# Tuning a nanobody against the KH-like domain of Der

The starting design is a nanobody modelled against the KH-like domain of the GTPase Der from Solidesulfovibrio magneticus, with its CDR2 and CDR3 loops lying across a helix and the strand beside it. Every structure and binding outcome here is a computational prediction, not a measured result.

Target sequence: IRIGTGELNRAMRASLDKHQPPLVNGRRAKFYYLTQAADAPPTFVFFVSDTERVRDSYIKYLENSLRKLFGIATAPVKVVCRASH

Starting nanobody sequence: QVQLVESVGGLVQPGDSLRLSCAASGPTFSIKIMAWFRQVPGKEREFVSHIYSDGDIFYADSVEGRFTISRDSAKRTVYLQMNTLAPEDTAAYYCAAATSEVMGIIDPDDVDSWGQGTLVTVSS

Co-folded model of the target and the binder:
């Protein structure tokens, strides 16, 4: 499956609005945008303010949101966070 | 350098409507998000609504369905239509602009320019 960057970002904005990243050391990781870097398996890269504030449980939430929004039931999905300046 | 000027607020009765506007000047092409926040004395500024440059809109749960954010075609003026006002909506309302896109609800640390604030009072 290949999802356009515009569609991806608009859909995922709602997921972050619904469930914001938790506070880690007094601040939340800020999420700027995402891209799909690969399609076998579908791999999504989130660009964030810093990766130290992104907990594994939140990465799982993002994966589950992607599966629900784009109909990816059981296939492998990779979610990666990378720092952006 | 972006400057924001809010319209005059007001004193209204419960159930009334009020429309606020915010005019942006300066390098407005750099604005990625325009937003409304509000502040009750003694509390932190609270997100109300924002609009992305591509037109996507988000509302705080407390105002969704009652408030509507919009902007003019030149993307220099943002509006907040406030319907079904209640005493808990009493606050200073602030227009805000951010030059970086942030997914989800922006917080005050994301804001690059603030308006002067305008008082909306809903009598009890």
């Amino acid at each position: 499956i290949r999802i356009g960057t515009g569609e991806l970002n608009r859909a995922m904005r709602a997921s972050l609005d619904k469930h914001q990243p938790p506070l880690v050391n007094g601040r939340r990781a800020k999420f700027y945008y995402l891209t799909q870097a690969a399609d076998a398996p579908p791999t999504f890269v989130f660009f964030v303010s810093d990766t130290e504030r992104v907990r594994d449980s939140y990465i799982k939430y993002l994966e589950n949101s992607l599966r629900k929004l784009f109909g990816i039931a059981t296939a492998p999905v990779k979610v990666v966070c990378r720092a952006s300046h | 350098q972006v400057q924001l000027v809010e319209s005059v607020g007001g004193l209204v009765q419960p159930g009334d409507s009020l429309r606020l506007s915010c005019a942006a000047s300066g390098p407005t092409f750099s604005i990625k998000i325009m937003a409304w926040f509000r502040q009750v004395p003694g509390k932190e500024r609270e997100f109300v609504s924002h609009i992305y440059s591509d037109g996507d809109i988000f509302y705080a749960d407390s105002v969704e369905g009652r408030f509507t954010i919009s902007r003019d075609s030149a993307k220099r003026t943002v509006y907040l239509q406030m319907n079904t006002l209640a005493p808990e909506d009493t606050a200073a309302y602030y227009c805000a602009a951010a030059t970086s896109e942030v997914m989800g609800i922006i917080d005050p640390d994301d804001v690059d320019s603030w308006g002067q604030g305008t008082l909306v009072t809903v009598s009890s």

Residues are numbered sequentially along each chain, not by an antibody scheme.

CDR2 faces the helix. Its Asp54 and Asp56 form salt bridges with the target's Arg10 and Arg13, while its Tyr52 and Phe58 rest against Arg13, the phenylalanine also covering Ala14 and Asp17. From CDR3, Glu101 pairs with that same arginine, and Met103 reaches between helix and strand, hydrogen bonding through its backbone to the target's Phe31. Its neighbors Val102 and Ile105 lean on the target's Tyr32 and Asp17, respectively. Further along CDR3, Asp109 pairs with the target's Arg27, and Asp110 with Lys30.

Each trial mutates the working design, meaning the best one so far, and is compared with it.

## Trial 1: D110K

This mutation reverses the charge of the nanobody's Asp110, which lies against the target's Lys30 and forms a salt bridge with it.

The variant ranks worse and is dropped. The model cannot place it on the target with confidence, so there are no new contacts to read. The likely trouble is electrostatic: an attractive pair is gone, and lysine would now face lysine.

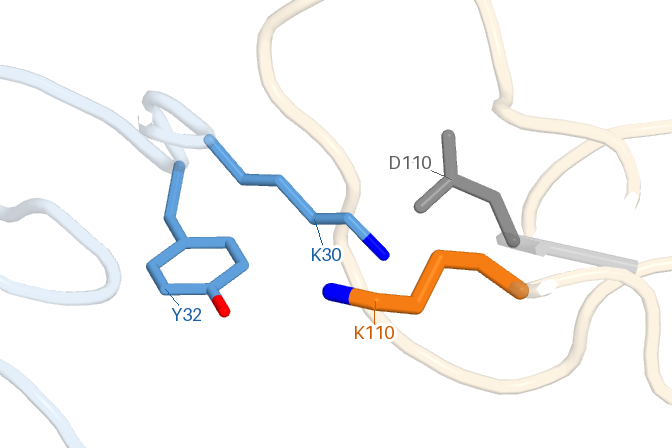
D110K, laid onto the earlier pose near the target's Lys30 and Tyr32, with the old side chain gray, the new one orange and target residues blue. Only one of the repeated predictions is pictured each time, with dashes for its possible hydrogen bonds; some don't hold up in repeat predictions, and the text doesn't count them.

## Trial 2: I105T and D110P

Both mutations fall in CDR3. Ile105, which rests on the target's Asp17, becomes a smaller, polar threonine, and Asp110, the partner of Lys30, becomes proline.

The calculation disfavors the pair, and the starting design stays. No reliable pose emerges. Proline cannot form the salt bridge and also restricts the backbone, which makes it a plausible cause, but the effects of the two mutations cannot be separated here.

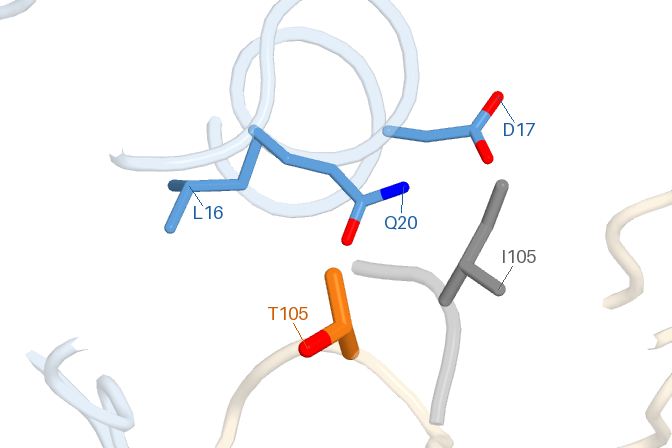
I105T, overlaid on the earlier pose beside the target's Leu16, Asp17 and Gln20.

## Trial 3: Y52F

Tyr52 in CDR2 lies against the target's Arg13. Phenylalanine keeps the ring and removes only the hydroxyl.

By the model, this variant is less likely to bind, and it is set aside. Its placement is uncertain, and the starting contacts do not explain the result, since they show no hydrogen bond from the hydroxyl to the target. The group may matter for solvation or for the nanobody's own structure, but that is conjecture.

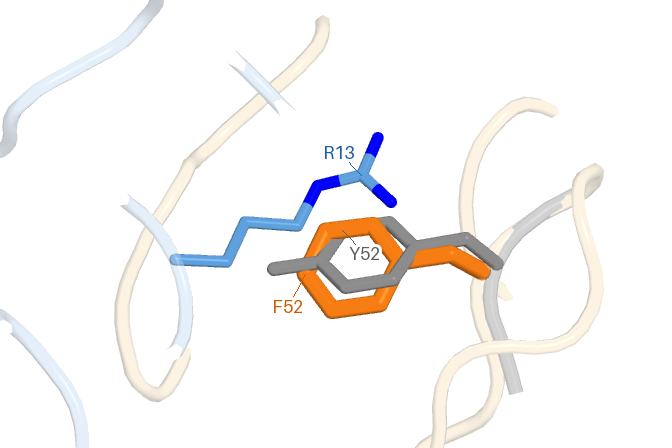
Y52F beside the target's Arg13.

## Trial 4: D56T and G104D

Asp56 in CDR2, which pairs with the target's Arg10 and Arg13, becomes a neutral threonine. Gly104 in CDR3, which only grazes Arg13, Leu16 and Asp17, becomes aspartate.

Predicted affinity decreases, so neither mutation is kept. The model finds no dependable pose, and either change could be responsible. One removes an acid from between the arginines, while the other puts a charge into close quarters near the target's own acidic Asp17.

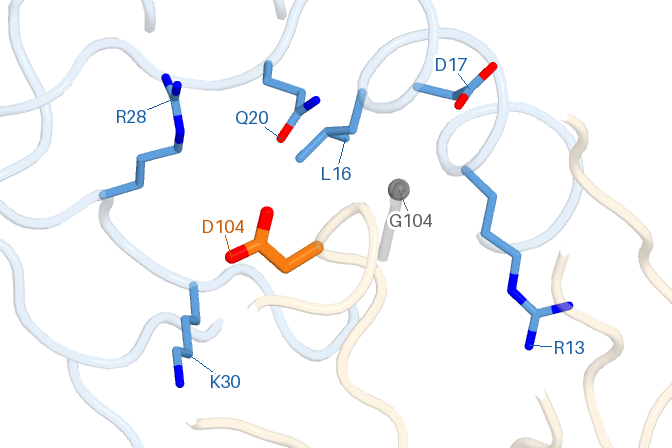
G104D, superposed on the earlier pose among target residues including Arg13, Leu16, Asp17 and Gln20.

## Trial 5: Y52D

Here the nanobody's Tyr52 trades the ring that rests on the target's Arg13 for a short acidic side chain.

The mutation is expected to hurt and is rejected. Again the complex is poorly defined. An aspartate might seem a natural partner for arginine, but Arg13 already has acids around it. With phenylalanine also ranking worse, the position seems to depend on the whole tyrosine, ring and hydroxyl together.

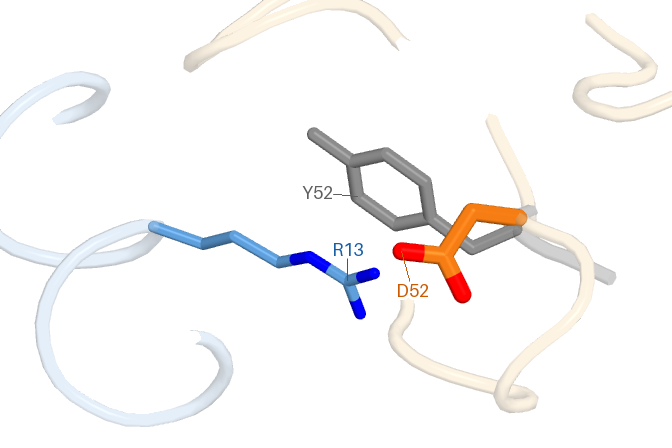
Y52D, placed on the earlier pose next to the target's Arg13.

## Trial 6: V102I

Val102 in CDR3 sits against the target's Tyr32, on the strand. Isoleucine keeps the branch at the beta carbon and adds a methylene.

This variant ranks better and becomes the working design. Ile102 still rests on Tyr32, with no new partner to account for the gain. A somewhat larger nonpolar surface may fit the ring more snugly, while the branching continues to suit an extended backbone.

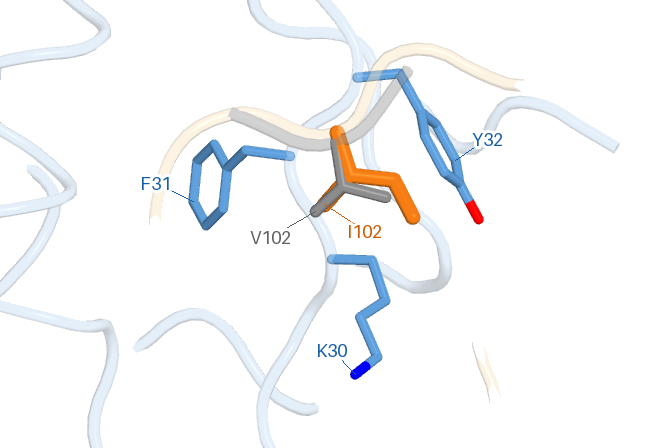
V102I with the target's Lys30, Phe31 and Tyr32.

## Trial 7: D54E and I105T

In the working design, the nanobody's Asp54 pairs with the target's Arg13, and Ile105 now lies against Gln20. The mutations lengthen the acid and replace the isoleucine with threonine.

The ranking is essentially unchanged, and the working design stays as it is. Glu54 keeps the salt bridge to Arg13. Thr105 loses the contact with Gln20 but hydrogen bonds through its backbone to the target's Asp17, which also gains a hydrogen bond from Tyr52. Both mutations may be tolerated, or their effects may cancel. Threonine is at least compatible with a good pose here, which adds to the suspicion on the proline in trial 2.

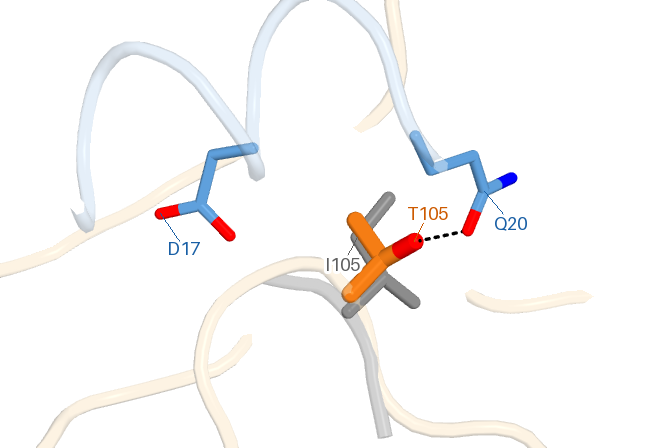
I105T near the target's Asp17 and Gln20.

## Trial 8: G104F

The nanobody's Gly104 makes only glancing contact with the target's Arg13, Leu16 and Asp17. Phenylalanine adds a large aromatic side chain where there was none.

The calculation disfavors it, and the glycine stays. No convincing pose is found. Probably the ring is too bulky for the space between the helix and the following loop, so light contact need not mean a roomy cavity.

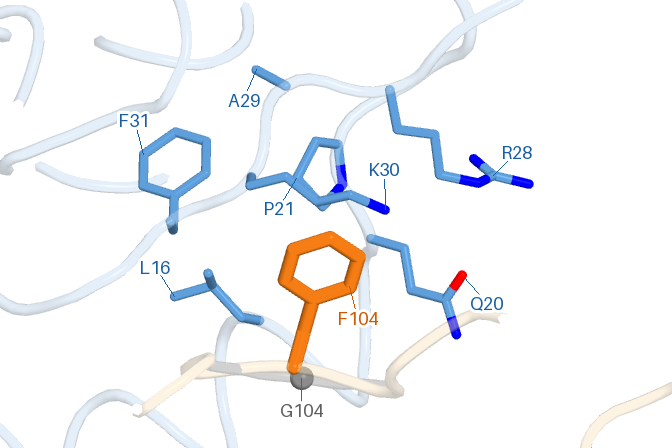
G104F among target residues including Leu16, Gln20, Pro21 and Phe31.

## Trial 9: M103L and I105Q

The nanobody's Met103 touches Met12, Arg13 and Leu16 on the target's helix, along with the stretch from Phe31 to Leu34. It becomes leucine, while Ile105, resting on the target's Gln20, becomes glutamine.

Predicted affinity increases, and both mutations join V102I in the working design. Leu103 keeps the backbone bond to Phe31 and still touches Leu16, Phe31, Tyr32 and Tyr33. It picks up Asn9 but loses Met12, Arg13 and Leu34. Gln105 stays against Gln20 and now hydrogen bonds to it.

Leucine is less flexible than methionine and may cost less to hold in place, while an amide suits a polar neighbor. Either could supply the gain.

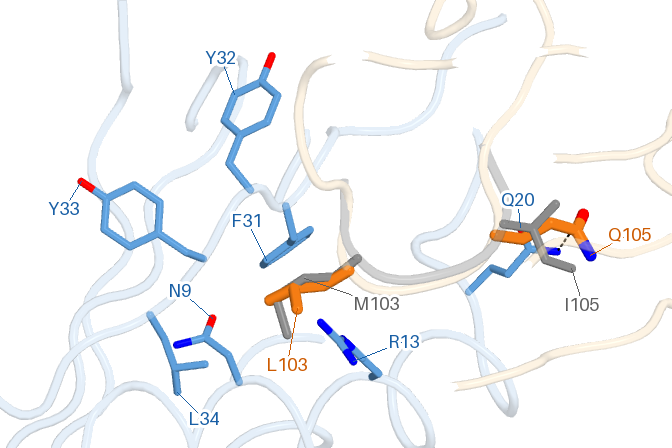
M103L and I105Q with target residues including Asn9, Gln20, Phe31, Tyr32 and Tyr33.

## Trial 10: A98I and G104S

Ala98, at the base of CDR3, has no persistent contact with the target and becomes isoleucine. Gly104, still just brushing Arg13, Leu16 and Asp17, becomes serine.

The pair is favored by the calculation and carried forward. Ile98 remains out of contact. Ser104 settles against the target's Pro21 and Phe31, and both its backbone and its hydroxyl hydrogen bond to the backbone of Phe31.

The surrounding loop adjusts too. Leu103 gains contact with the target's Met12 and a backbone bond to Tyr32, and Gln105 gains a backbone bond to Lys30. Meanwhile Ile102 comes off the Tyr32 side chain, and Asp109 loses its salt bridge with Arg27.

CDR3 now runs along the target's strand much like an added strand of a sheet. A small, neutral serine plausibly supports this where phenylalanine is too large and aspartate brings a charge, although Ile98 could also help by shaping the loop.

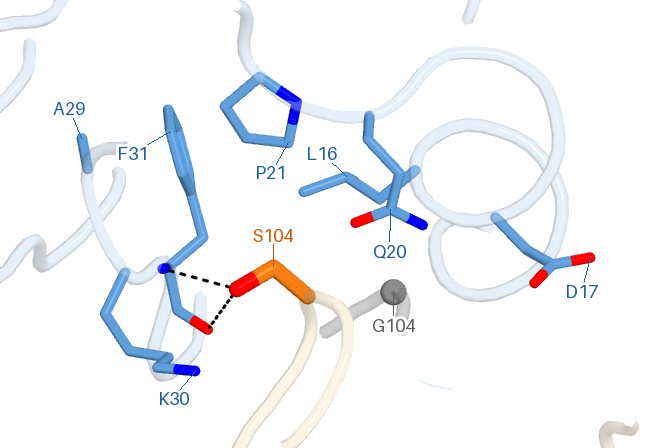
G104S with target residues including Leu16, Pro21, Lys30 and Phe31.

## Trial 11: Y52R and Q105A

The nanobody's Tyr52, lying against the target's Arg13, becomes arginine. Gln105, which rests on Gln20 and makes backbone hydrogen bonds with Gln20 and Lys30, is trimmed to alanine.

This combination ranks worse and is discarded. Arg52 forms a salt bridge with the target's Asp17, but it also presses a positive charge against Arg13. Ala105 exchanges the glutamine's contacts for a backbone bond to Asp17.

Elsewhere, the nanobody's His50 bonds to Asp17, Ser104 bonds to the backbone of Leu16, and Ile102 returns to Tyr32. However, Asp56 and Phe58 no longer lie snugly against Arg13, and Leu103 loses Met12. Charge repulsion and the missing glutamine could each outweigh the new bonds.

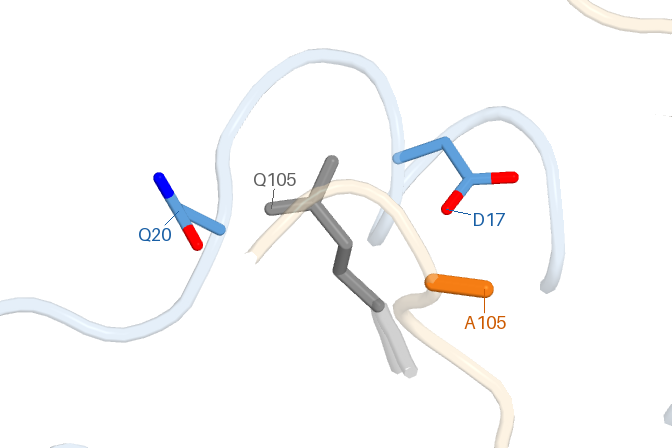
Q105A beside the target's Asp17 and Gln20.

## Trial 12: S30R and L103I

Ser30 in CDR1, which makes no lasting contact with the target, becomes arginine. Leu103 becomes isoleucine, in a pocket lined by the target's Asn9, Met12, Arg13, Leu16, Phe31, Tyr33 and Phe46.

By the model, this variant is more likely to bind, and it takes over as the working design. Arg30 stays clear of the target. Ile103 keeps all those pocket neighbors except Met12, as well as the backbone bonds to Phe31 and Tyr32. Ile102 adds its own backbone bond to Tyr32, while Ser104 leaves Pro21 and Asp56 loses its close packing against Arg13.

Beta-branched residues favor extended backbones, so isoleucine may steady the strand pairing. An indirect contribution from Arg30 cannot be excluded.

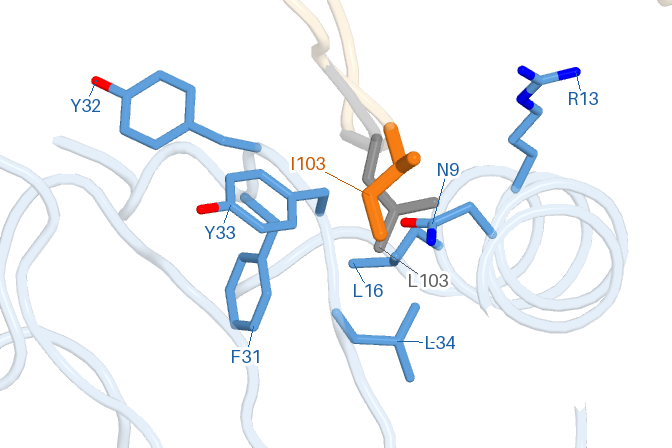
L103I among target residues including Asn9, Arg13, Leu16, Phe31 and Tyr33.

## Trial 13: D110Y

The nanobody's Asp110 still lies against the target's Lys30 and pairs with its charge. Tyrosine offers a neutral aromatic ring in its place.

Predicted affinity decreases sharply, and the aspartate is retained. The variant has no well-defined pose. A ring can in principle stack against lysine, but that appears to be no substitute here. Since both a positive and a neutral replacement fare badly, loss of the acid is the simplest explanation.

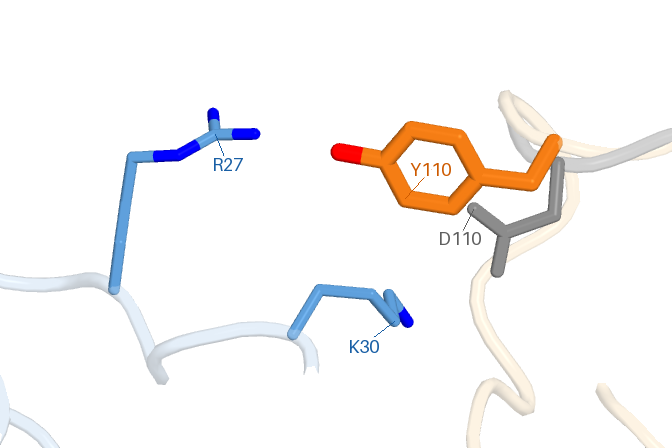
D110Y, mapped onto the earlier pose near the target's Arg27 and Lys30.

## Trial 14: D56T and I102T

Two nanobody residues become threonine. Asp56 pairs with the target's Arg10 and Arg13, and Ile102 now rests on Lys30 while bonding through its backbone to Tyr32.

The calculation strongly disfavors the variant, so the working design stands. The model cannot settle on a pose. Threonine could keep the backbone bond at position 102, but it offers less nonpolar surface than either valine or isoleucine. At position 56 it cannot form salt bridges. How much each loss contributes is unresolved.

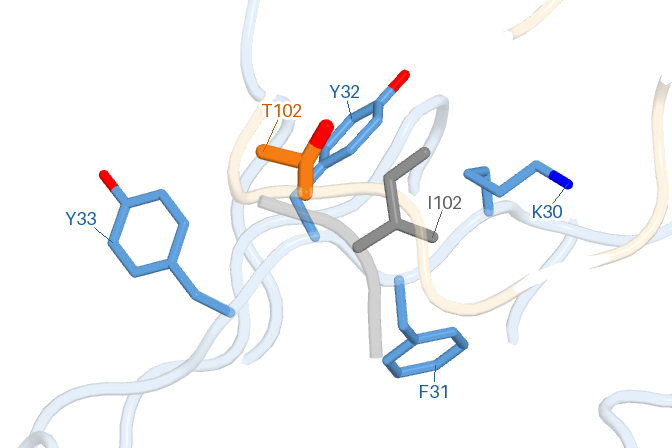
I102T, overlaid on the earlier pose along the target's Lys30, Phe31, Tyr32 and Tyr33.

## Trial 15: D56I and D107S

Asp56, the CDR2 partner of the target's Arg10 and Arg13, becomes isoleucine. Asp107 in CDR3, which in the working design forms a salt bridge with the target's Lys30, becomes serine.

Together they are expected to hurt badly, and neither is adopted. No trustworthy pose remains. Acids are removed opposite both basic patches, which probably weakens the electrostatic match. Every variant lacking Asp56 has ranked worse, though each also carries a second mutation.

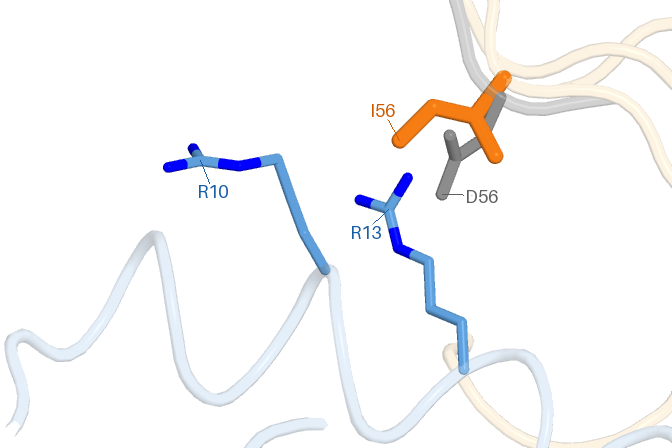
D56I with the target's Arg10 and Arg13.

## Trial 16: F58L and D110L

Leucine replaces both Phe58, which covers Arg13, Ala14 and Asp17 on the target's helix, and Asp110, which pairs with the target's Lys30.

The variant ranks far worse and is not kept. Its position on the target is uncertain. Losing Asp110 could be enough, judging by the single mutations there. Leucine may also cover the helix less well than a flat ring, but this trial cannot establish that.

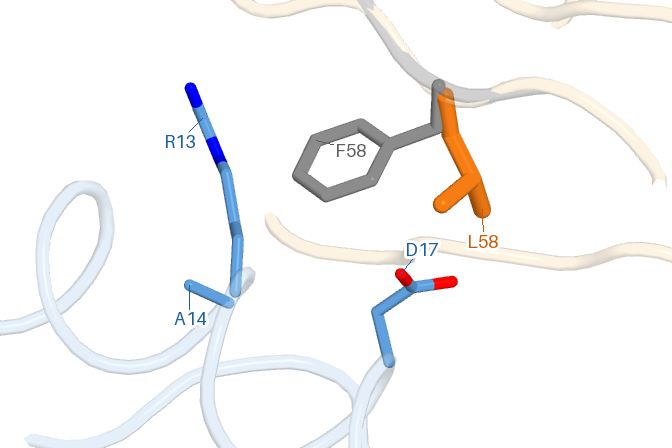
F58L, laid onto the earlier pose against the target's Arg13, Ala14 and Asp17.

## The final design

The best design overall is the one from trial 12, carrying S30R, A98I, V102I, M103I, G104S and I105Q. It ranks far better than the start, and its interface is predicted with confidence.

Final nanobody sequence: QVQLVESVGGLVQPGDSLRLSCAASGPTFRIKIMAWFRQVPGKEREFVSHIYSDGDIFYADSVEGRFTISRDSAKRTVYLQMNTLAPEDTAAYYCAAITSEIISQIDPDDVDSWGQGTLVTVSS

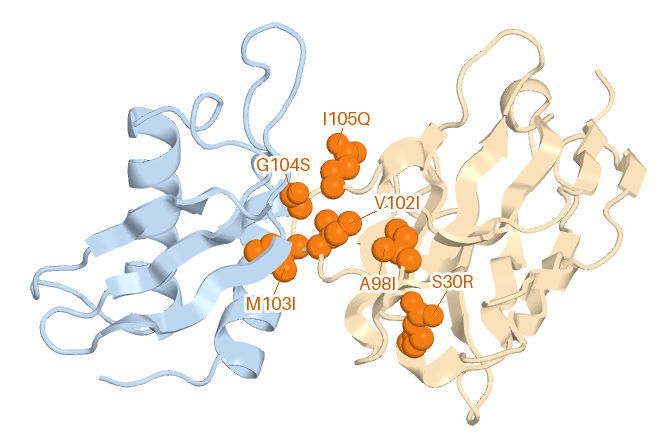
The whole final complex, with the target pale blue, the nanobody pale orange and the side chains that differ from the start as orange spheres.

## What this target wants from a binder

The predictions favor a CDR3 that pairs its backbone with the target from Lys30 to Tyr32, flanked by acids facing the basic residues. In that loop, they favor isoleucine at 102, a branched hydrophobe at 103 to fill the pocket between helix and strand, a small serine at 104, and glutamine at 105 opposite the target's Gln20. Only the gain at 102 is isolated by a single mutation, and the roles of Arg30 and Ile98, away from the interface, remain unknown.

On the helix, the favored arrangement keeps the nanobody's Asp54 and Asp56 against the target's Arg10 and Arg13, with Tyr52 and Phe58 lying against Arg13. Glutamate appears tolerable at 54. At the target's Lys30, the favored partners are Asp107 and Asp110, with the clearest evidence for Asp110.

The predictions argue against replacing Tyr52, even conservatively, against bulk at 104 and probably charge there too, and against removing the acids or bringing positive charge up to the target's Arg13 or Lys30.